A nanobody against bacterial acyl carrier protein

Target, acyl carrier protein: MSAVDAPASRLTPPVSERVRKIIASVIEVEIERVTDDAYLGVDLGADVLDQVELEVEIEDEFDVRFADDEFEIKRQTRVCDVIAQVQRKLAEGR

Starting nanobody, numbered sequentially like the target: DVQLVESGGGLVQPGGSLRLSCAASESIFTGYTMAWYRQGPGEQRELVAVIKRSGKTNYADSVKGRFTISRDNAKNMVYLLMSNLRPEDTAVYYCNRIGKRPWGQGTQVTVSS

Structure prediction before any mutation:
Amino acid sequence: MSAVDAPASRLTPPVSERVRKIIASVIEVEIERVTDDAYLGVDLGADVLDQVELEVEIEDEFDVRFADDEFEIKRQTRVCDVIAQVQRKLAEGR
Amino acid sequence: DVQLVESGGGLVQPGGSLRLSCAASESIFTGYTMAWYRQGPGEQRELVAVIKRSGKTNYADSVKGRFTISRDNAKNMVYLLMSNLRPEDTAVYYCNRIGKRPWGQGTQVTVSS
Repeated sequence: MSAVDAPASRLTPPVSERVRKIIASVIEVEIERVTDDAYLGVDLGADVLDQVELEVEIEDEFDVRFADDEFEIKRQTRVCDVIAQVQRKLAEGR
Repeated sequence: DVQLVESGGGLVQPGGSLRLSCAASESIFTGYTMAWYRQGPGEQRELVAVIKRSGKTNYADSVKGRFTISRDNAKNMVYLLMSNLRPEDTAVYYCNRIGKRPWGQGTQVTVSS
């Protein structure tokens, strides 16, 4: 924790950090394993229900709504792919 | 505050069937992904089935092909049809909006010969 990195009132952690924490919590793995190039399925052990839970948790965290099949989280999806999808959604939501 | 009521559990023989029901308040149900969870003796609560507001469903591998989740949006009801039950399906079953707390009391399902 370091307040010197950001003003507390208007700065939230980067999208990438917030997504990694959600992934770690939902899949129940150590945050250090949630690296950009890690595959959600083969590296982190996510099953199909983890993927649905991840979608919902992201929707809640970022206050967004994905249409059916808009948010692609599959066994072969990497952490960086999830982050990119969230960033794209936020840019579209303006 | 009681916003979820699970029912329909009971004692069944292996291979049997049960249909669980969940009555949810509009504030929990409308517009949300609903889910069934279960917690076996000495185990952590686990997610077994989800149903999105659109009706799209997903299942844990352990119940796929045997359990069917459905919803009735007009009545704010969620159902879990359980077929070909096995002793390992013995658990307290809980319904909730995915990610939400607190839990209802659940409904006990016991599969034993």

All structures and binding outcomes here come from prediction rather than measurement.

1. The first round makes p.Lys52Arg/p.Gly99Ser. In CDR2, Lys52 forms a salt bridge with target Glu55; in CDR3, Gly99 grazes target Glu57. The pair is predicted to be beneficial for binding and becomes the incumbent. Arg52 keeps the bridge, Ser99 brushes target Val56 and Asp60, and binder Ile98 gains contact with target Val52. The fit may be snugger, but neither swap can be credited alone.

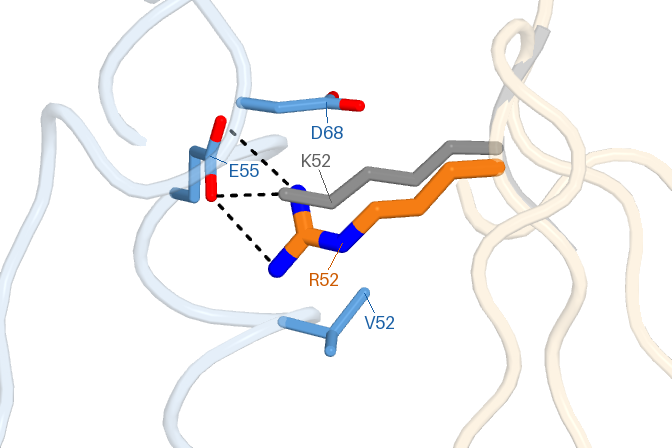
The p.Lys52Arg swap near target Val52, Glu55 and Asp68, with the old side chain gray, the new one orange and target residues blue. These views use one predicted model apiece and draw its polar contacts as dashes; the description keeps to bonds found in a majority of the models.

2. Next is p.Ile98Leu in CDR3, where isoleucine rests on the target's helical Val52, Glu53 and Val56. The variant is predicted to preserve affinity, so the incumbent stays. Leucine keeps the valines but leaves Glu53, which binder Ser99 now hydrogen-bonds, while binder Arg97 pairs with target Asp60. Either isomer apparently covers the hydrophobic patch.

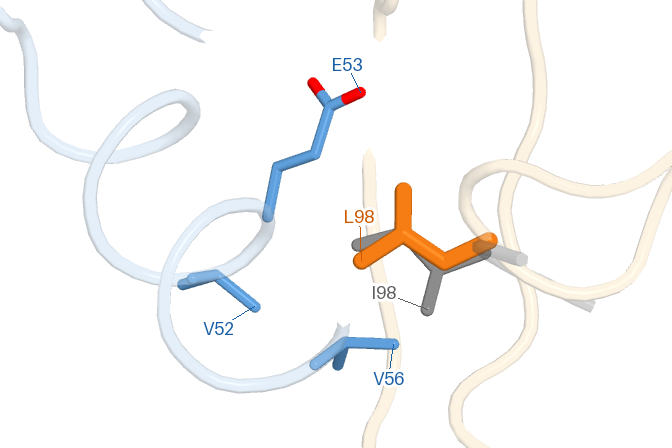
The p.Ile98Leu swap with target Val52, Glu53 and Val56.

3. The swap p.Arg52Asp replaces the binder's salt-bridge partner for target Glu55. The variant is expected to hold on far more loosely than the incumbent and is dropped. No reliable pose emerges, probably because a short carboxylate now faces an acidic surface.

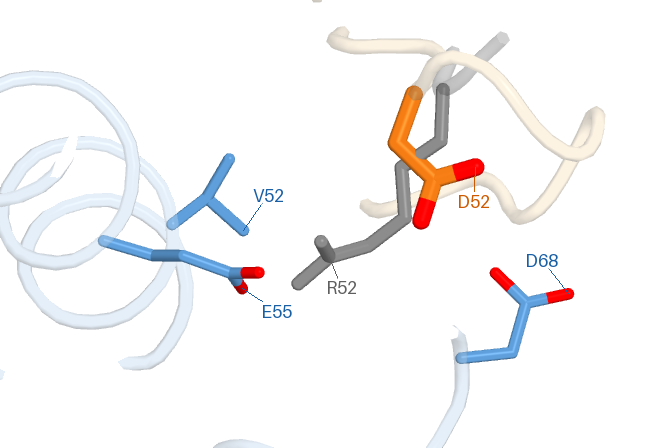
The p.Arg52Asp swap with target Val52, Glu55 and Asp68.

4. This round combines p.Arg52Gly/p.Tyr59Lys/p.Ile98Gln. On the target, Arg52 pairs with Glu55, CDR2's Tyr59 skims Val48 and Leu49, and Ile98 covers Val52, Glu53 and Val56. The combination is predicted to be detrimental and is set aside. The model cannot place it with confidence. Losing both a charge pair and hydrophobic cover could explain that, though the effects are inseparable.

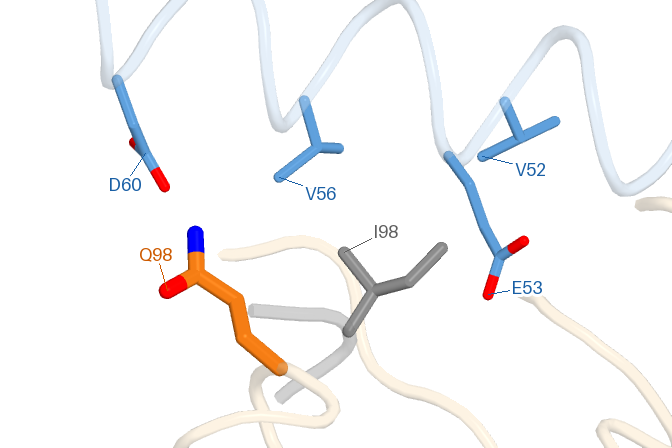
The p.Ile98Gln swap, laid onto the earlier design's pose, with target Val52, Glu53, Val56 and Asp60.

5. In CDR1, p.Thr33Val changes a threonine lying lightly against target Val52 and Val56. The variant is computed to enhance affinity and takes over as incumbent. Val33 sits firmly on target Val56. Exchanging a hydroxyl for a methyl keeps the branched shape and presumably suits this nonpolar neighbor better.

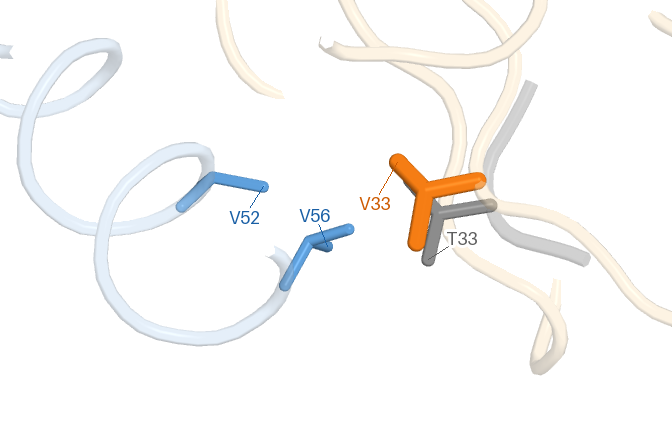
The p.Thr33Val swap with target Val52 and Val56.

6. Next comes p.Ser54Asp/p.Asn58Ile/p.Ile98Glu. In CDR2, Ser54 grazes target Asp68 and Asn58 leans on target Val48, while Ile98 covers the Val52–Val56 patch of the target. The predicted grip is far looser than the incumbent's, and the swaps are discarded. The binder adopts a different pose, with Ile58 on target Val52, Asp54 near target Glu59 and Glu98 near target Glu28. Repulsion between acids is a likely contributor.

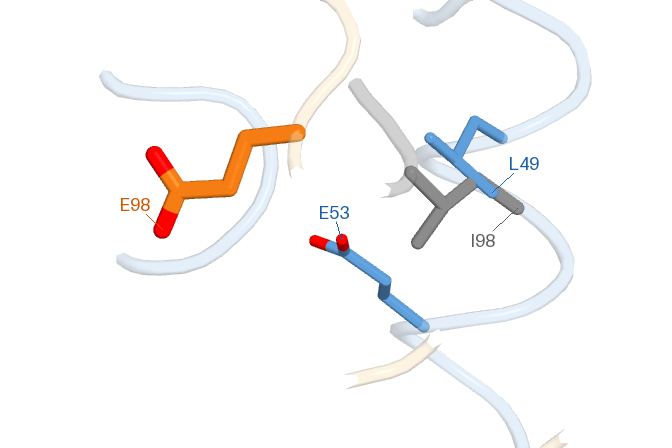
The p.Ile98Glu swap, with the old binder laid onto the new pose, near target Leu49 and Glu53.

7. The swap p.Ile98Leu returns, now alongside binder Val33, with isoleucine still against target Val52, Glu53 and Val56. Its predicted effect on binding is neutral, and the incumbent stands. Leucine touches the same residues, suggesting that the exact branching matters little.

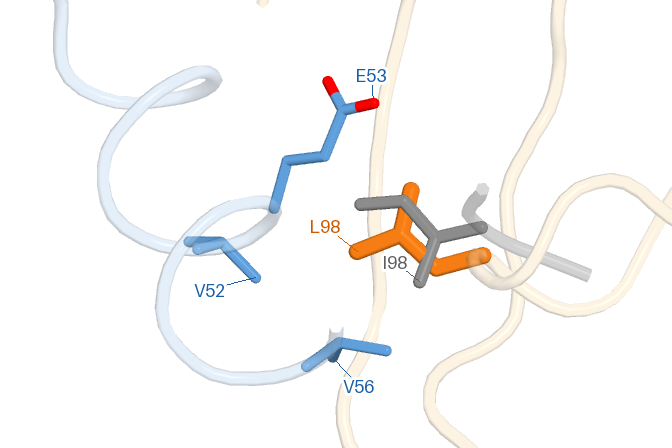
The p.Ile98Leu swap beside target Val52, Glu53 and Val56.

8. With p.Asn58Val, the binder's asparagine on target Val48 becomes aliphatic. The variant is modelled as affinity-preserving and is not adopted. Val58 reaches target Leu49 as well as Val48, but binder Val50 loses target Val52, so gain and loss may cancel.

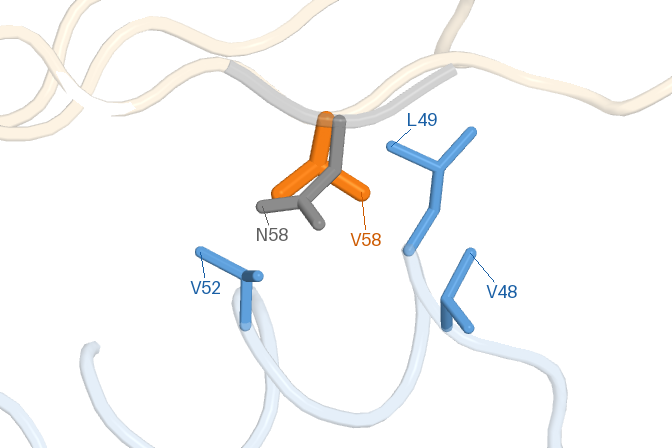
The p.Asn58Val swap with target Val48, Leu49 and Val52.

9. The swap p.Val50Ile enlarges a CDR2 residue seated on target Leu49 and Val52. This binder is expected to hold on more loosely than the incumbent, so valine stays. Ile50 keeps the same partners, but binder Asn58 comes off target Val48. The extra carbon may crowd a spot already filled.

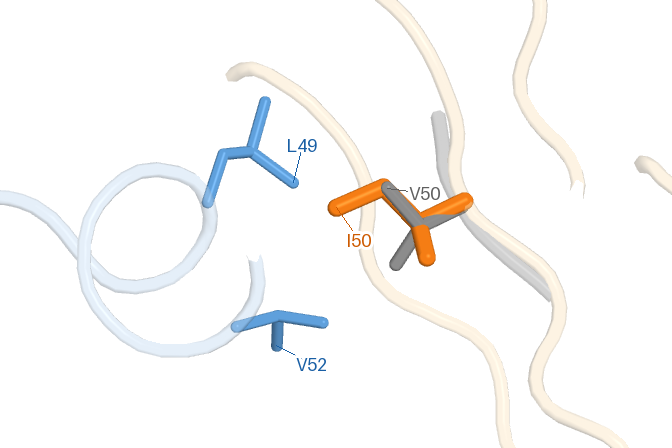
The p.Val50Ile swap with target Leu49 and Val52.

10. This round tries p.Arg53Gln/p.Ser99Pro. CDR2's Arg53 pairs with target Glu59 and lies against target Arg65 despite their like charges; Ser99 hydrogen-bonds to target Glu53 and Glu57. The pair is predicted to be detrimental and is left behind. Gln53 finds no lasting partner, Pro99 rests on target Asp60, and binder Arg52 slips off target Val52. Binder Lys100 gains a bridge to target Glu53, apparently too little to offset the lost interactions.

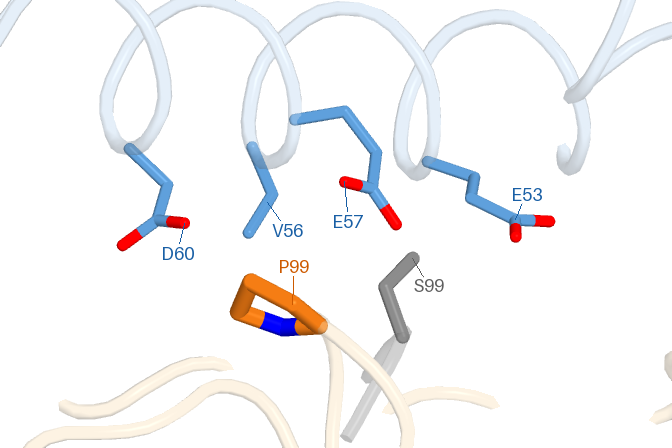
The p.Ser99Pro swap with target Glu53, Val56, Glu57 and Asp60.

11. The set p.Arg52Tyr/p.Arg53Glu/p.Ser54Arg reworks CDR2. On the target, Arg52 contacts Val52 and Glu55, Arg53 contacts Glu59 and Arg65, and Ser54 skims Asp68. The variant is computed to lower affinity and is not kept. Tyr52 retains target Val52 and hydrogen-bonds to Glu55, while Glu53 of the binder has no stable contact. Arg54 bridges to target Asp68, but binder Lys56 loses target Asp69. The net loss of charge pairing probably costs more than the new bridge returns.

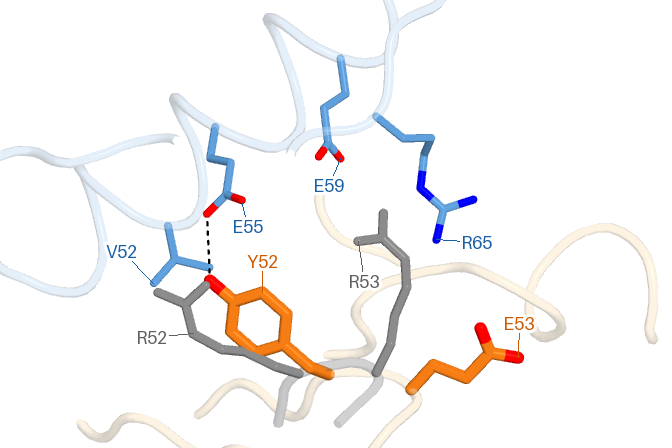
The p.Arg52Tyr/p.Arg53Glu swaps with target Val52, Glu55, Glu59 and Arg65.

12. Next is p.Arg52Lys/p.Ile98His/p.Ser99His. On the target, Arg52 engages Val52 and Glu55, Ile98 covers Val52, Glu53 and Val56, and Ser99 bonds to Glu53 and Glu57. The predicted hold is far looser than the incumbent's, which remains in place. No dependable pose is found. Lys52 made its bridge in the starting design, so suspicion falls more on the bulky, polar histidines, though neither is tested alone.

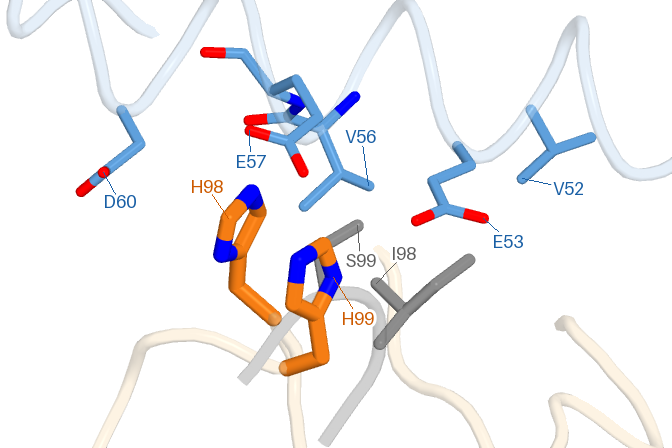
The p.Ile98His/p.Ser99His swaps with target Val52, Glu53, Val56, Glu57 and Asp60.

13. The pair p.Arg53Tyr/p.Ser54Arg alters the arginine against target Glu59 and Arg65 and the serine near target Asp68. For binding, it is predicted to be detrimental, and it goes no further. Tyr53 only brushes target Arg65, Arg54 only brushes target Asp68, and binder Arg52 leaves target Val52. As in rounds 10 and 11, losing the bridge to target Glu59 is a plausible cost.

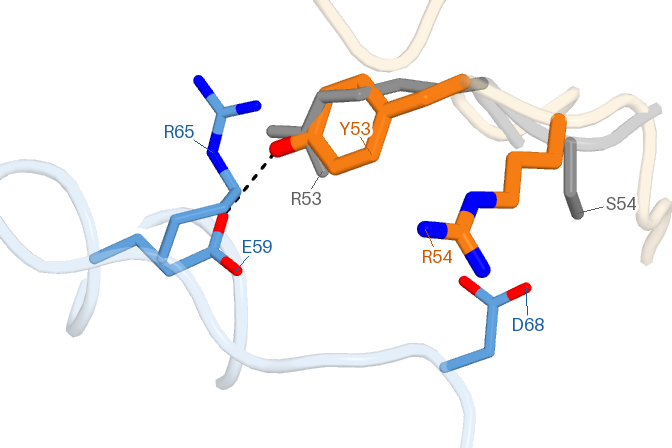
The p.Arg53Tyr/p.Ser54Arg swaps with target Glu59, Arg65 and Asp68.

14. In p.Asn58Tyr/p.Tyr59Ile, the outgoing asparagine rests on target Val48 and the tyrosine skims target Val48 and Leu49. The variant is modelled as strongly affinity-lowering and is dropped. Tyr58 lies on target Val48 and Val52, Ile59 grazes target Leu49, and binder Arg52 trades target Val52 for a bridge to Asp68. The ring may displace that arginine, but the contacts do not explain so large a loss.

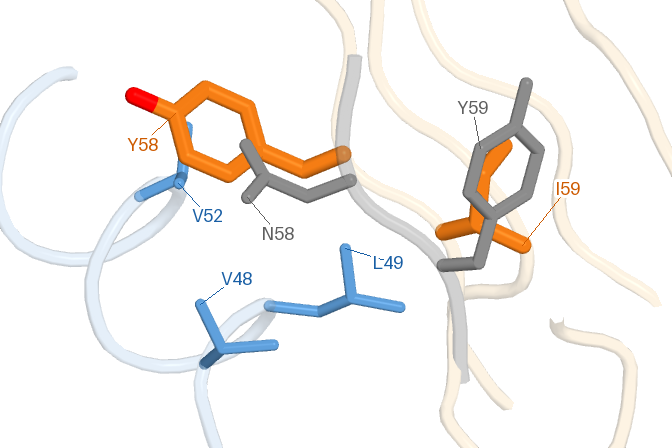
The p.Asn58Tyr/p.Tyr59Ile swaps with target Val48, Leu49 and Val52.

15. This round combines p.Thr57Pro/p.Asn58Val/p.Ile98Leu. CDR2's Thr57 has no consistent target contact, Asn58 leans on target Val48, and Ile98 covers target Val52, Glu53 and Val56. The binder is predicted to hold on more tightly than the incumbent and replaces it. Val58 now spans target Val48, Leu49 and Val52, Leu98 keeps isoleucine's partners, and Pro57 makes no steady contact. Val58 and Leu98 were each neutral alone, so proline may brace the backbone, or the swaps may work only together.

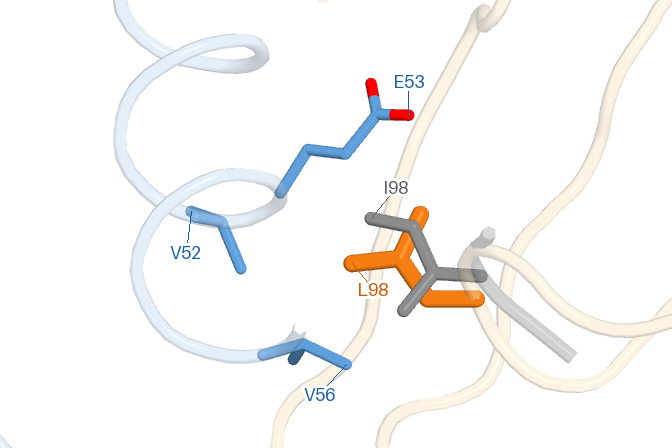
The p.Ile98Leu swap against target Val52, Glu53 and Val56.

16. The swap p.Leu98Arg puts a positive charge where leucine covers target Val52, Glu53 and Val56. It is predicted to be severely detrimental, and leucine stays. No convincing pose emerges. Even with acids nearby, this position seems to need a nonpolar side chain over the valines.

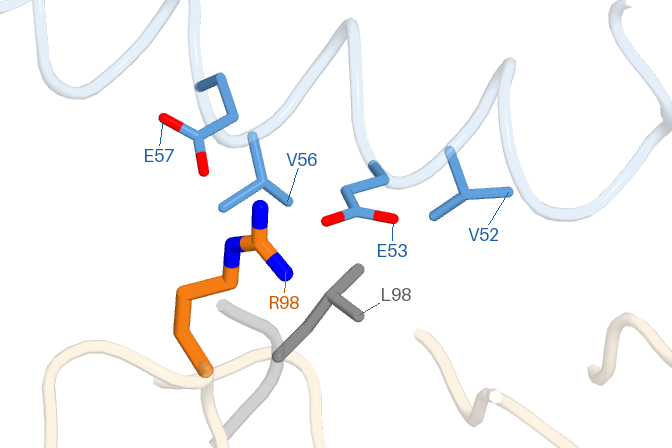
The p.Leu98Arg swap, laid onto the earlier design's pose, with target Val52, Glu53, Val56 and Glu57.

The best design is that of round 15, carrying p.Thr33Val/p.Lys52Arg/p.Thr57Pro/p.Asn58Val/p.Ile98Leu/p.Gly99Ser. It is predicted to bind far better than the starting nanobody, with moderate confidence in the modelled interface.

Final sequence: DVQLVESGGGLVQPGGSLRLSCAASESIFTGYVMAWYRQGPGEQRELVAVIRRSGKPVYADSVKGRFTISRDNAKNMVYLLMSNLRPEDTAVYYCNRLSKRPWGQGTQVTVSS

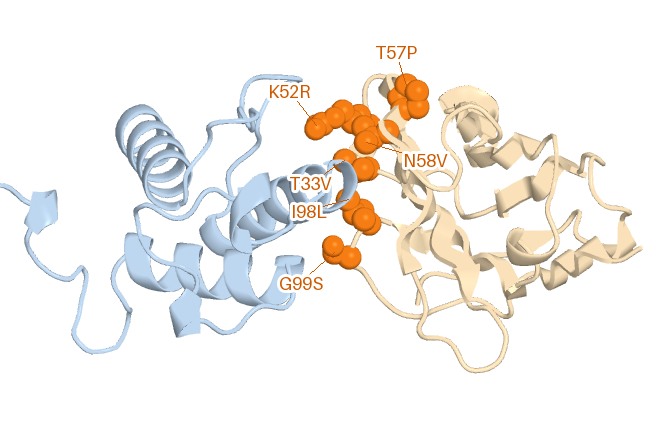
The final complex, with the target pale blue, the binder pale orange and side chains that differ from the start as orange spheres.

The predictions favor aliphatic cover for the target's helical strip of Val48, Leu49, Val52 and Val56. The binder supplies it with Val33, framework Leu47, Val50, Val58 and leucine or isoleucine at 98. Pro57 accompanies the best arrangement, though its own contribution is untested.

Around that strip, the models favor positive or hydrogen-bonding partners for the target's acids. Binder Arg52 meets target Glu55, Arg53 meets Glu59, Lys56 meets Asp69 and Lys100 meets Asp60. Small binder serines fill the remaining places, Ser54 against target Asp68 and Ser99 against target Glu53 and Glu57.

The clearest things to avoid in the binder, according to single swaps, are an acid at 52, arginine at 98 and extra bulk at 50. Combined swaps also argue, less firmly, against other polar residues at 98, giving up Arg53, replacing either serine, and pairing tyrosine at 58 with isoleucine at 59.